# Editing a minibinder against a bacterial DUF7448 domain-containing protein

Target sequence: MLGVGVMIQSLFGNEETVNAVKSALGKTIETVKLEDNELLFKFTDGTGLKMFDDGQSCCEDRYMRTDDDLSDFEGATLLDFELKDAPTMEDEYGDHEIQFLDVKTSNGVFQMANHNEHNGYYGGFCIVARSF

Starting minibinder: NKKVSVEEIEALLRKILAYFPDDPKIQKAYQNYRKAIRDKNASRYELRRLGIELLTKFYRRITKYDEVDDELIREIERFREDIKLLIRQRNQ

Predicted starting complex, target first:
Amino acid sequence: MLGVGVMIQSLFGNEETVNAVKSALGKTIETVKLEDNELLFKFTDGTGLKMFDDGQSCCEDRYMRTDDDLSDFEGATLLDFELKDAPTMEDEYGDHEIQFLDVKTSNGVFQMANHNEHNGYYGGFCIVARSF
Amino acid sequence: NKKVSVEEIEALLRKILAYFPDDPKIQKAYQNYRKAIRDKNASRYELRRLGIELLTKFYRRITKYDEVDDELIREIERFREDIKLLIRQRNQ
């Protein structure tokens, strides 16, 4: 399933996320930053979008990282989001899952890596978006 | 009974790295992992952490391409397995 993506607007059962994303597409990014495992956009029109994993339980550790310099994308138009899975690392120390979030902009694509470390009983990702 | 040597891991990584010659974050993650696998005192936790860190950067790069070489994918999956094999072999 490597390299196969799902456009976030196509997700079933997550109407709030779909609506938040649709309301944000086409806006110009004033600032974008990663803070406390949340991806935070502020747009030039004064509105905001927050993206995070809403699935944290007591038996797992979910966090977001990036290798991109997010400031390179300030001033860009937000165009789309895509979720892409990566293979799980499974061993006697537990499972380490990774799901990438590609953020498509007029200045190119930046990528967030969503991580979930767990003991094998529960996993997956619940990446959501909220307007602000 | 599967085993892997440090030399075999480095040879595999050399093939993978040829696909990403200008990526300083990959180079740093590679050097960190290379130092750890050569250090007989490195813990299994450190080997796992650094191996997963490097593996994650490979996955990051190949998910951004429209065209991905099937050989590169096979080599990355072999590296994923080699991380696990080396950890099992290392005494604490």
């Amino acid at each position: 399933m490597l390299g196969v993506g799902v456009m976030i607007q196509s997700l079933f059962g997550n109407e709030e996320t779909v609506n938040a994303v649709k309301s944000a597409l086409g806006k110009t990014i004033e600032t974008v930053k990663l803070e406390d495992n949340e991806l935070l956009f502020k747009f030039t029109d004064g509105t905001g979008l927050k993206m995070f994993d809403d699935g944290q339980s007591c038996c797992e550790d979910r966090y977001m990282r990036t290798d991109d310099d997010l400031s390179d994308f300030e001033g860009a138009t937000l165009l789309d989001f895509e979720l892409k899975d990566a293979p799980t690392m499974e061993d006697e120390y537990g499972d380490h899952e990774i799901q990438f979030l590609d953020v498509k902009t007029s200045n190119g694509v930046f990528q967030m890596a969503n991580h979930n470390e767990h003991n094998g009983y529960y996993g997956g990702f619940c990446i959501v978006a909220r307007s602000f | 009974n599967k085993k892997v040597s440090v030399e075999e891991i480095e040879a595999l990584l050399r093939k993978i790295l040829a696909y990403f010659p200008d990526d300083p974050k990959i180079q740093k993650a590679y050097q960190n992992y290379r130092k750890a696998i050569r250090d007989k005192n490195a813990s299994r936790y450190e080997l796992r952490r650094l191996g997963i860190e490097l593996l994650t950067k490979f996955y990051r790069r190949i998910t951004k391409y429209d065209e991905v070489d099937d050989e590169l994918i096979r080599e990355i999956e072999r590296f994923r397995e080699d991380i696990k094999l080396l950890i099992r072999q290392r005494n604490q």

All structures and changes in binding described here were computed, with none measured.

## Helix 3 and its neighbours

The first candidate carried K25H/I52L, and the modelled interface deteriorated sharply. The binder's K25, on helix 2, had rested against target D67, while I52 on helix 3 lay against target M89 and H96. The variant could not be placed reliably on the target, so contacts could not explain the loss. The starting sequence remained the working design.

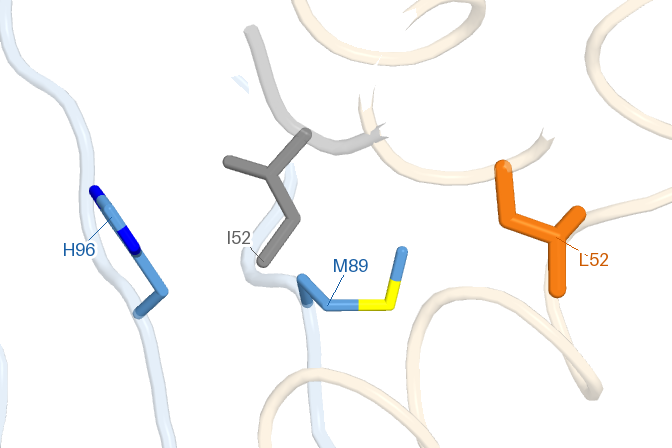
I52L overlaid on the earlier pose near M89 and H96, with the old side chain gray, the new one orange and target residues blue. Dashes in these pictures mark polar contacts in a single prediction; some don't hold up in repeat predictions, and the text doesn't count them.

Y59A/I62Y also brought a steep deterioration in the modelled interface. The binder's Y59 had covered target A86, P87 and F100, and I62 had touched target L2. Removing one ring and adding another may have disrupted this hydrophobic fit, but the resulting pose was too uncertain to tell.

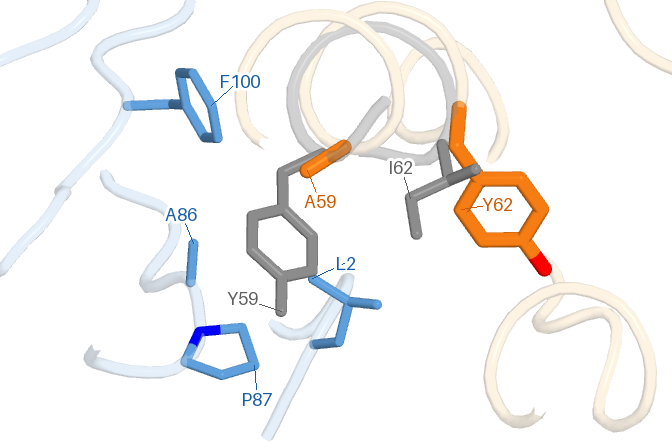
Y59A/I62Y overlaid on the earlier pose, with target L2, A86, P87 and F100.

With R44K/R60S, the modelled interface improved. Lysine 44 still lay against target Y93, without arginine's hydrogen bond in this model. Serine 60 gave up contact with target D67 and a salt bridge to D68, stayed against F100 and gained a hydrogen bond to Q111. The binder's R61 now paired with target D67. A smaller residue at 60 may have let the helix settle better, although either edit could have contributed. Both entered the working design.

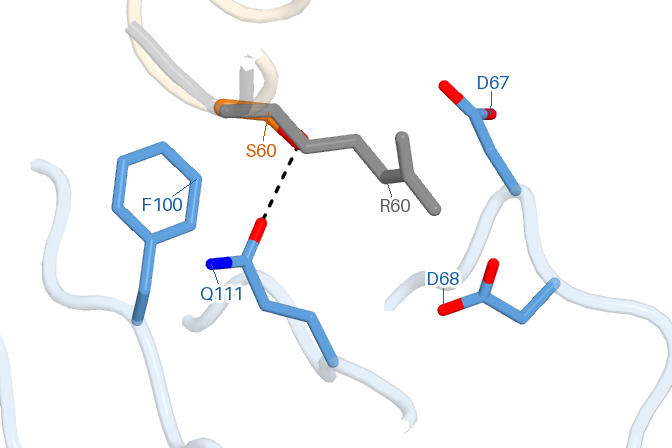
R60S beside target D67, D68, F100 and Q111.

I62V/E67I improved the modelled interface again. Isoleucine 62 no longer made steady contact in the working design, whereas valine reached target L2. The binder's loop position 67 made no lasting contact either way, but its neighbour D66 gained a salt bridge to target K84, and the backbone of S60 bonded to target Q111. These gains suggested a subtle repositioning, and both edits were carried forward.

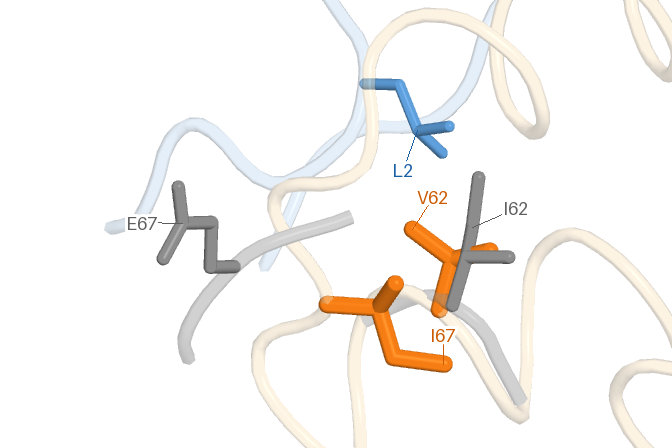
I62V/E67I, shown with target L2.

## Facing the target's acidic loops

The next candidate, S60E/D82Y, made the modelled interface deteriorate. Glutamate 60 still touched target F100, but lost serine's hydrogen bonds to Q111 and brought a negative charge close to target D67. Repulsion was a plausible cause. Position 82, on helix 4, had no steady contact before or after.

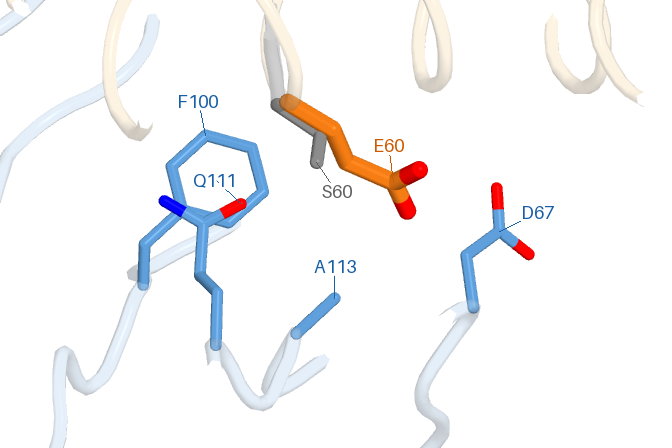
S60E among target D67, F100, Q111 and A113.

Under R48P/R61Q, the modelled interface deteriorated too. The binder's R48 had lain along target D91 and Y93, forming a salt bridge with D91 and a hydrogen bond to the G94 backbone. Proline only grazed D91 and may also have strained helix 3. Glutamine 61 lost the salt bridge to target D67, so positive charge disappeared opposite both acidic loops.

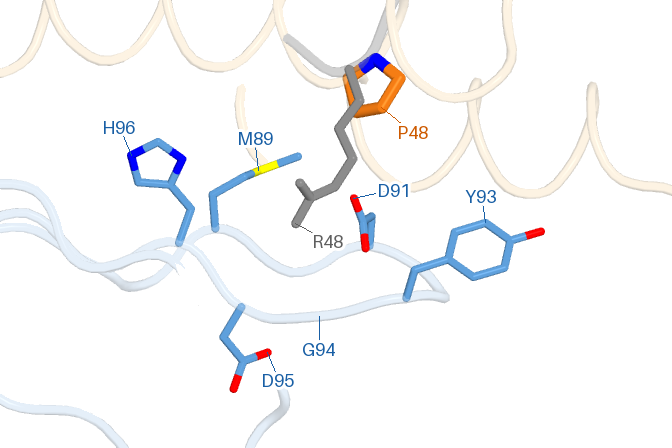
R48P facing target M89, D91, Y93 and G94.

K57S/K64G likewise led to a deterioration of the modelled interface. These helix 3 lysines had formed salt bridges with target D67 and D68, respectively. Serine 57 made no stable contact, and glycine 64 only skimmed target D102 and Q111. Short, neutral residues probably could not replace the lysines' reach and charge.

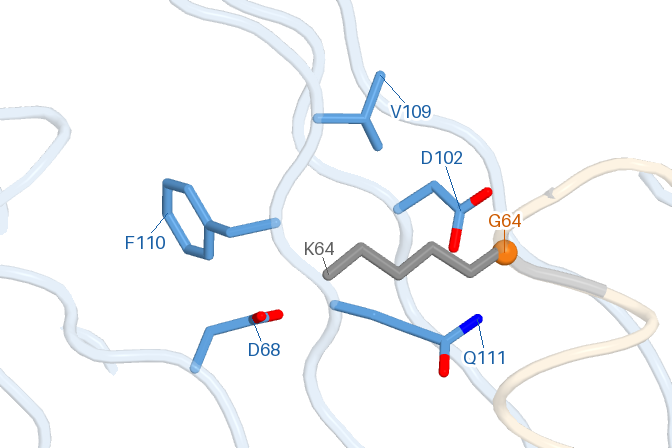
K64G near target D68, D102 and Q111.

## Helix 4 and the ends of helix 3

K44Y/I83S left the modelled interface essentially unchanged. Lysine 44, by now hydrogen-bonded to target Y93, gave way to a tyrosine that rested against it. Serine 83 lost isoleucine's contact with target M89, while the binder's L55 picked up that methionine, perhaps compensating. The working design stayed as it was.

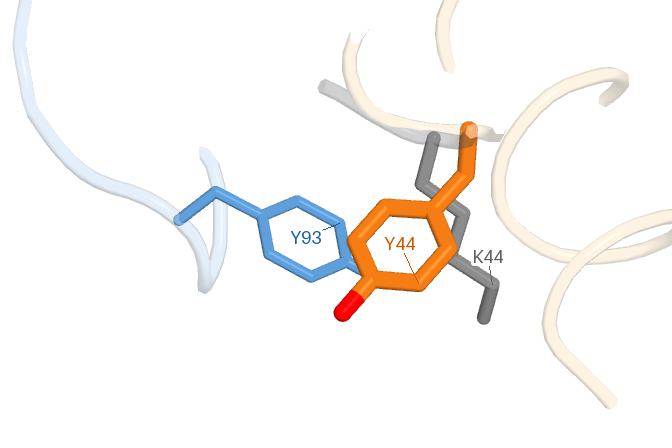
K44Y next to target Y93.

Nor did Q31E/R88K shift the modelled interface appreciably. Position 31, on helix 2, made no steady contact in either form. On helix 4, lysine 88 failed to keep arginine's salt bridge to target E92, suggesting that this pairing contributed little.

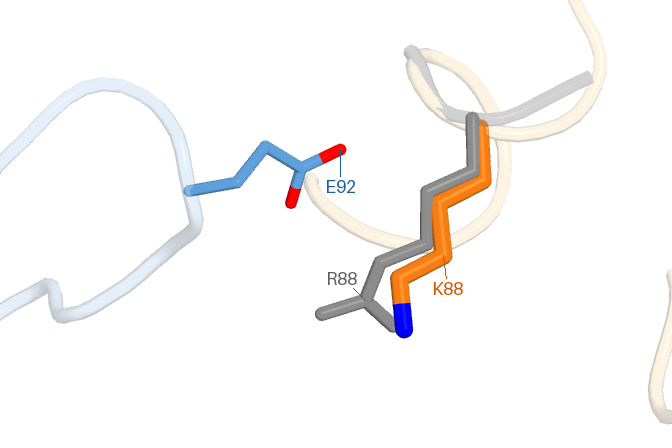
R88K, shown with target E92.

The modelled interface deteriorated severely with K57P/K64A. The salt bridges to target D67 and D68 vanished, leaving proline just brushing D67 and alanine just brushing Q111. The backbone bond from binder S60 to target Q111 went as well. The loss exceeded that of K57S/K64G, possibly because proline, which lacks a backbone amide hydrogen, disturbed the middle of the helix.

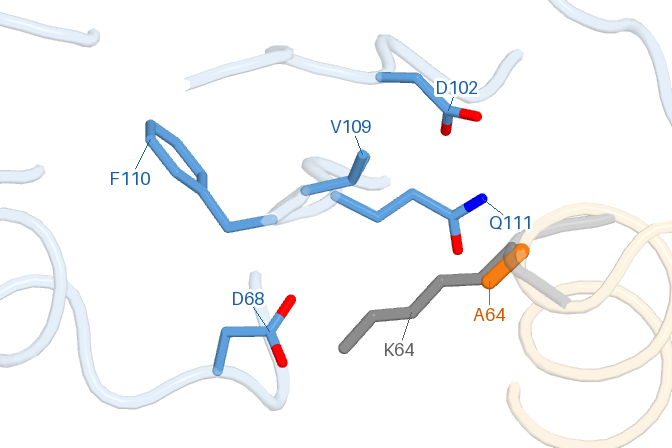
K64A near target D68, D102 and Q111.

D66N/I73L made no real difference to the modelled interface. In the binder's loop, asparagine 66 replaced the salt bridge to target K84 with a hydrogen bond, so a neutral polar partner appeared sufficient. Leucine 73, on helix 4, made only glancing contact with target L2, where isoleucine had made nothing steady.

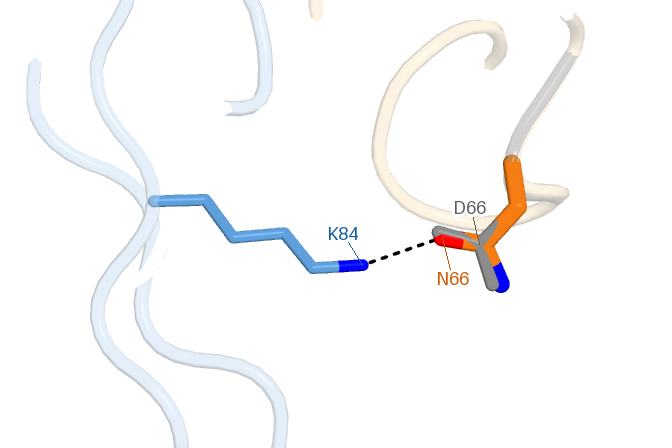
D66N beside target K84.

## The loop around target D91

For R48N/R61Y, the deterioration in the modelled interface was large. Asparagine 48 touched and hydrogen-bonded to target D91, but lacked arginine's charge and no longer reached Y93 or G94. Tyrosine 61 lost contact with target D67. Binder contacts from T56 to target F100 and from I83 to target M89 also lapsed, hinting at wider loosening.

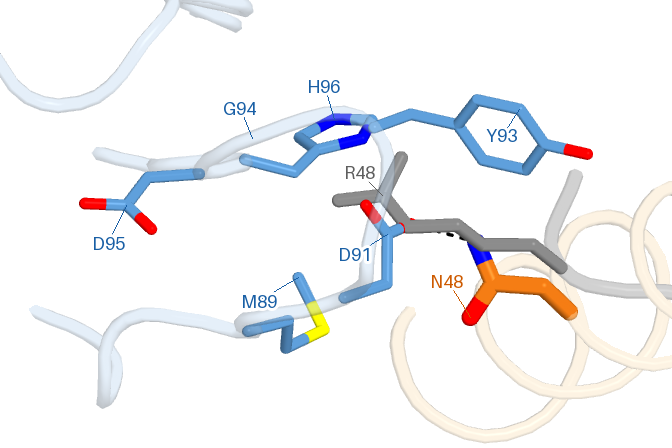
R48N facing target M89, D91, Y93 and G94.

R48F/E77H was next, and the modelled interface deteriorated. Phenylalanine 48 lay against target M89, E90 and D91, but could supply neither the salt bridge nor the bond to G94. Position 77, on helix 4, only grazed target P87 in both forms. Since R61 was retained here, the result pointed more directly to the value of arginine at 48.

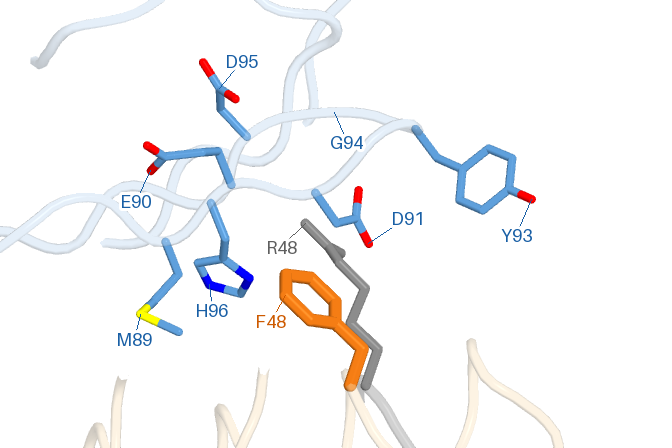
R48F against target M89, E90 and D91.

## The strands around target F100 and Q111

After K44S/T63E, the modelled interface deteriorated. Serine 44 preserved the hydrogen bond to target Y93. Glutamate 63 kept threonine's contacts with target L2, K84, F100 and Q111, and traded a backbone hydrogen bond to K84 for a salt bridge. However, it also approached the negatively charged target D102, while binder Y59 and V62 lost L2. Repulsion and displaced packing may have outweighed the new charge pair.

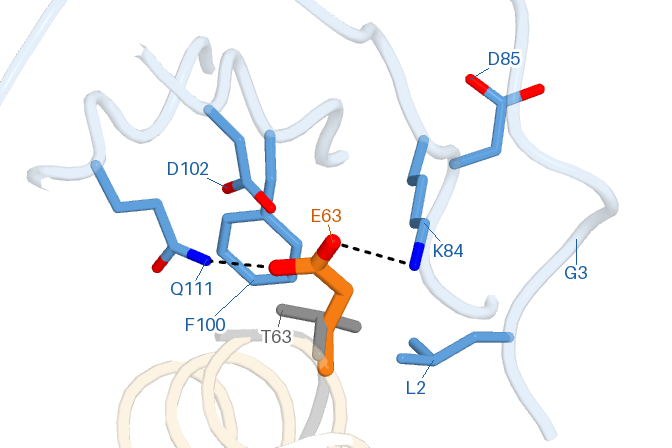
T63E among target L2, K84, F100, D102 and Q111.

The modelled interface held roughly level with S60G/D70K. Glycine 60 lost the F100 contact and the side-chain hydrogen bond to target Q111, but kept the backbone bond. Position 70, on helix 4, had no lasting contact either way. Serine's small size may therefore have mattered more than its hydroxyl. Neither edit was adopted.

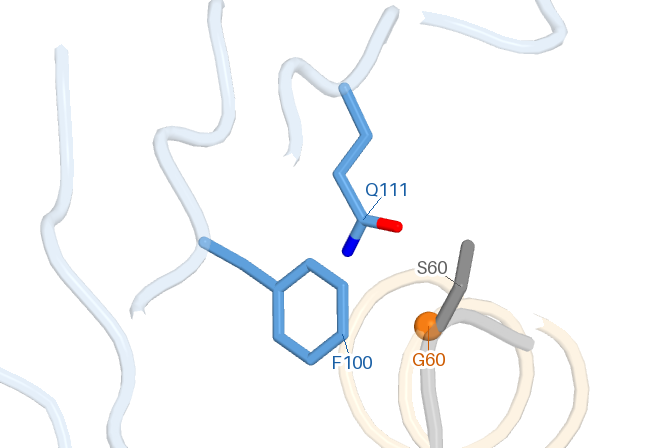
S60G beside target F100 and Q111.

S60L/K84Y caused a major deterioration of the modelled interface. Leucine 60 touched target F100, Q111 and A113, but lost the hydrogen bonds to Q111. On binder helix 4, tyrosine 84 kept lysine's M89 contact and its bond to the E90 backbone, and also lay against target E90 and D91, now without a positive charge. Binder T56 lost target F100 and Y59 lost target A86, suggesting that added bulk had shifted helix 3, though the edits could not be separated.

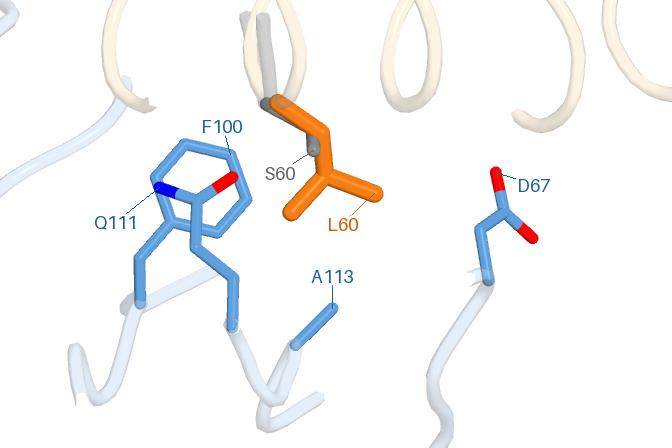
S60L among target D67, F100, Q111 and A113.

## What the target wants from a binder

The best design carried R44K/R60S/I62V/E67I. Its modelled interface was greatly improved over the start, and was predicted with confidence.

Final sequence: NKKVSVEEIEALLRKILAYFPDDPKIQKAYQNYRKAIRDKNASKYELRRLGIELLTKFYSRVTKYDIVDDELIREIERFREDIKLLIRQRNQ

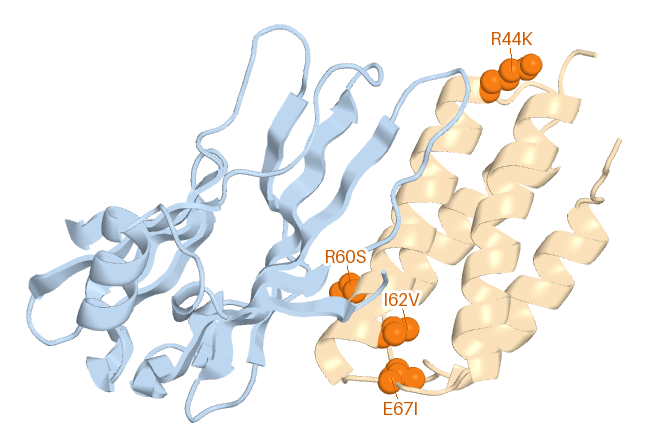
The final complex, with the target pale blue, the binder pale orange and side chains that differ from the start as orange spheres.

The predictions favored a helix 3 that laid uncharged side chains across the target's strands and nearby loops: binder I52 against M89 and H96, T56 against I98 and F100, Y59 against L2, A86, P87 and F100, and V62 against L2. They favored a small residue, serine or glycine, at binder position 60 and threonine at 63, both hydrogen-bonding to target Q111.

Around that centre, they favored long, positive side chains: binder R48 for the D91 loop, and K57, R61 and K64 for target D67 and D68. Helix 4 added support along the target's T88 to Y93 stretch. Binder positions 44, 66, 83 and 88 appeared more tolerant.

Edits came in pairs, so individual roles remain inferences. The predictions argued against glutamate at binder positions 60 or 63, bulk at 60, proline within helix 3, and stripping the positive charges that face the target's aspartates.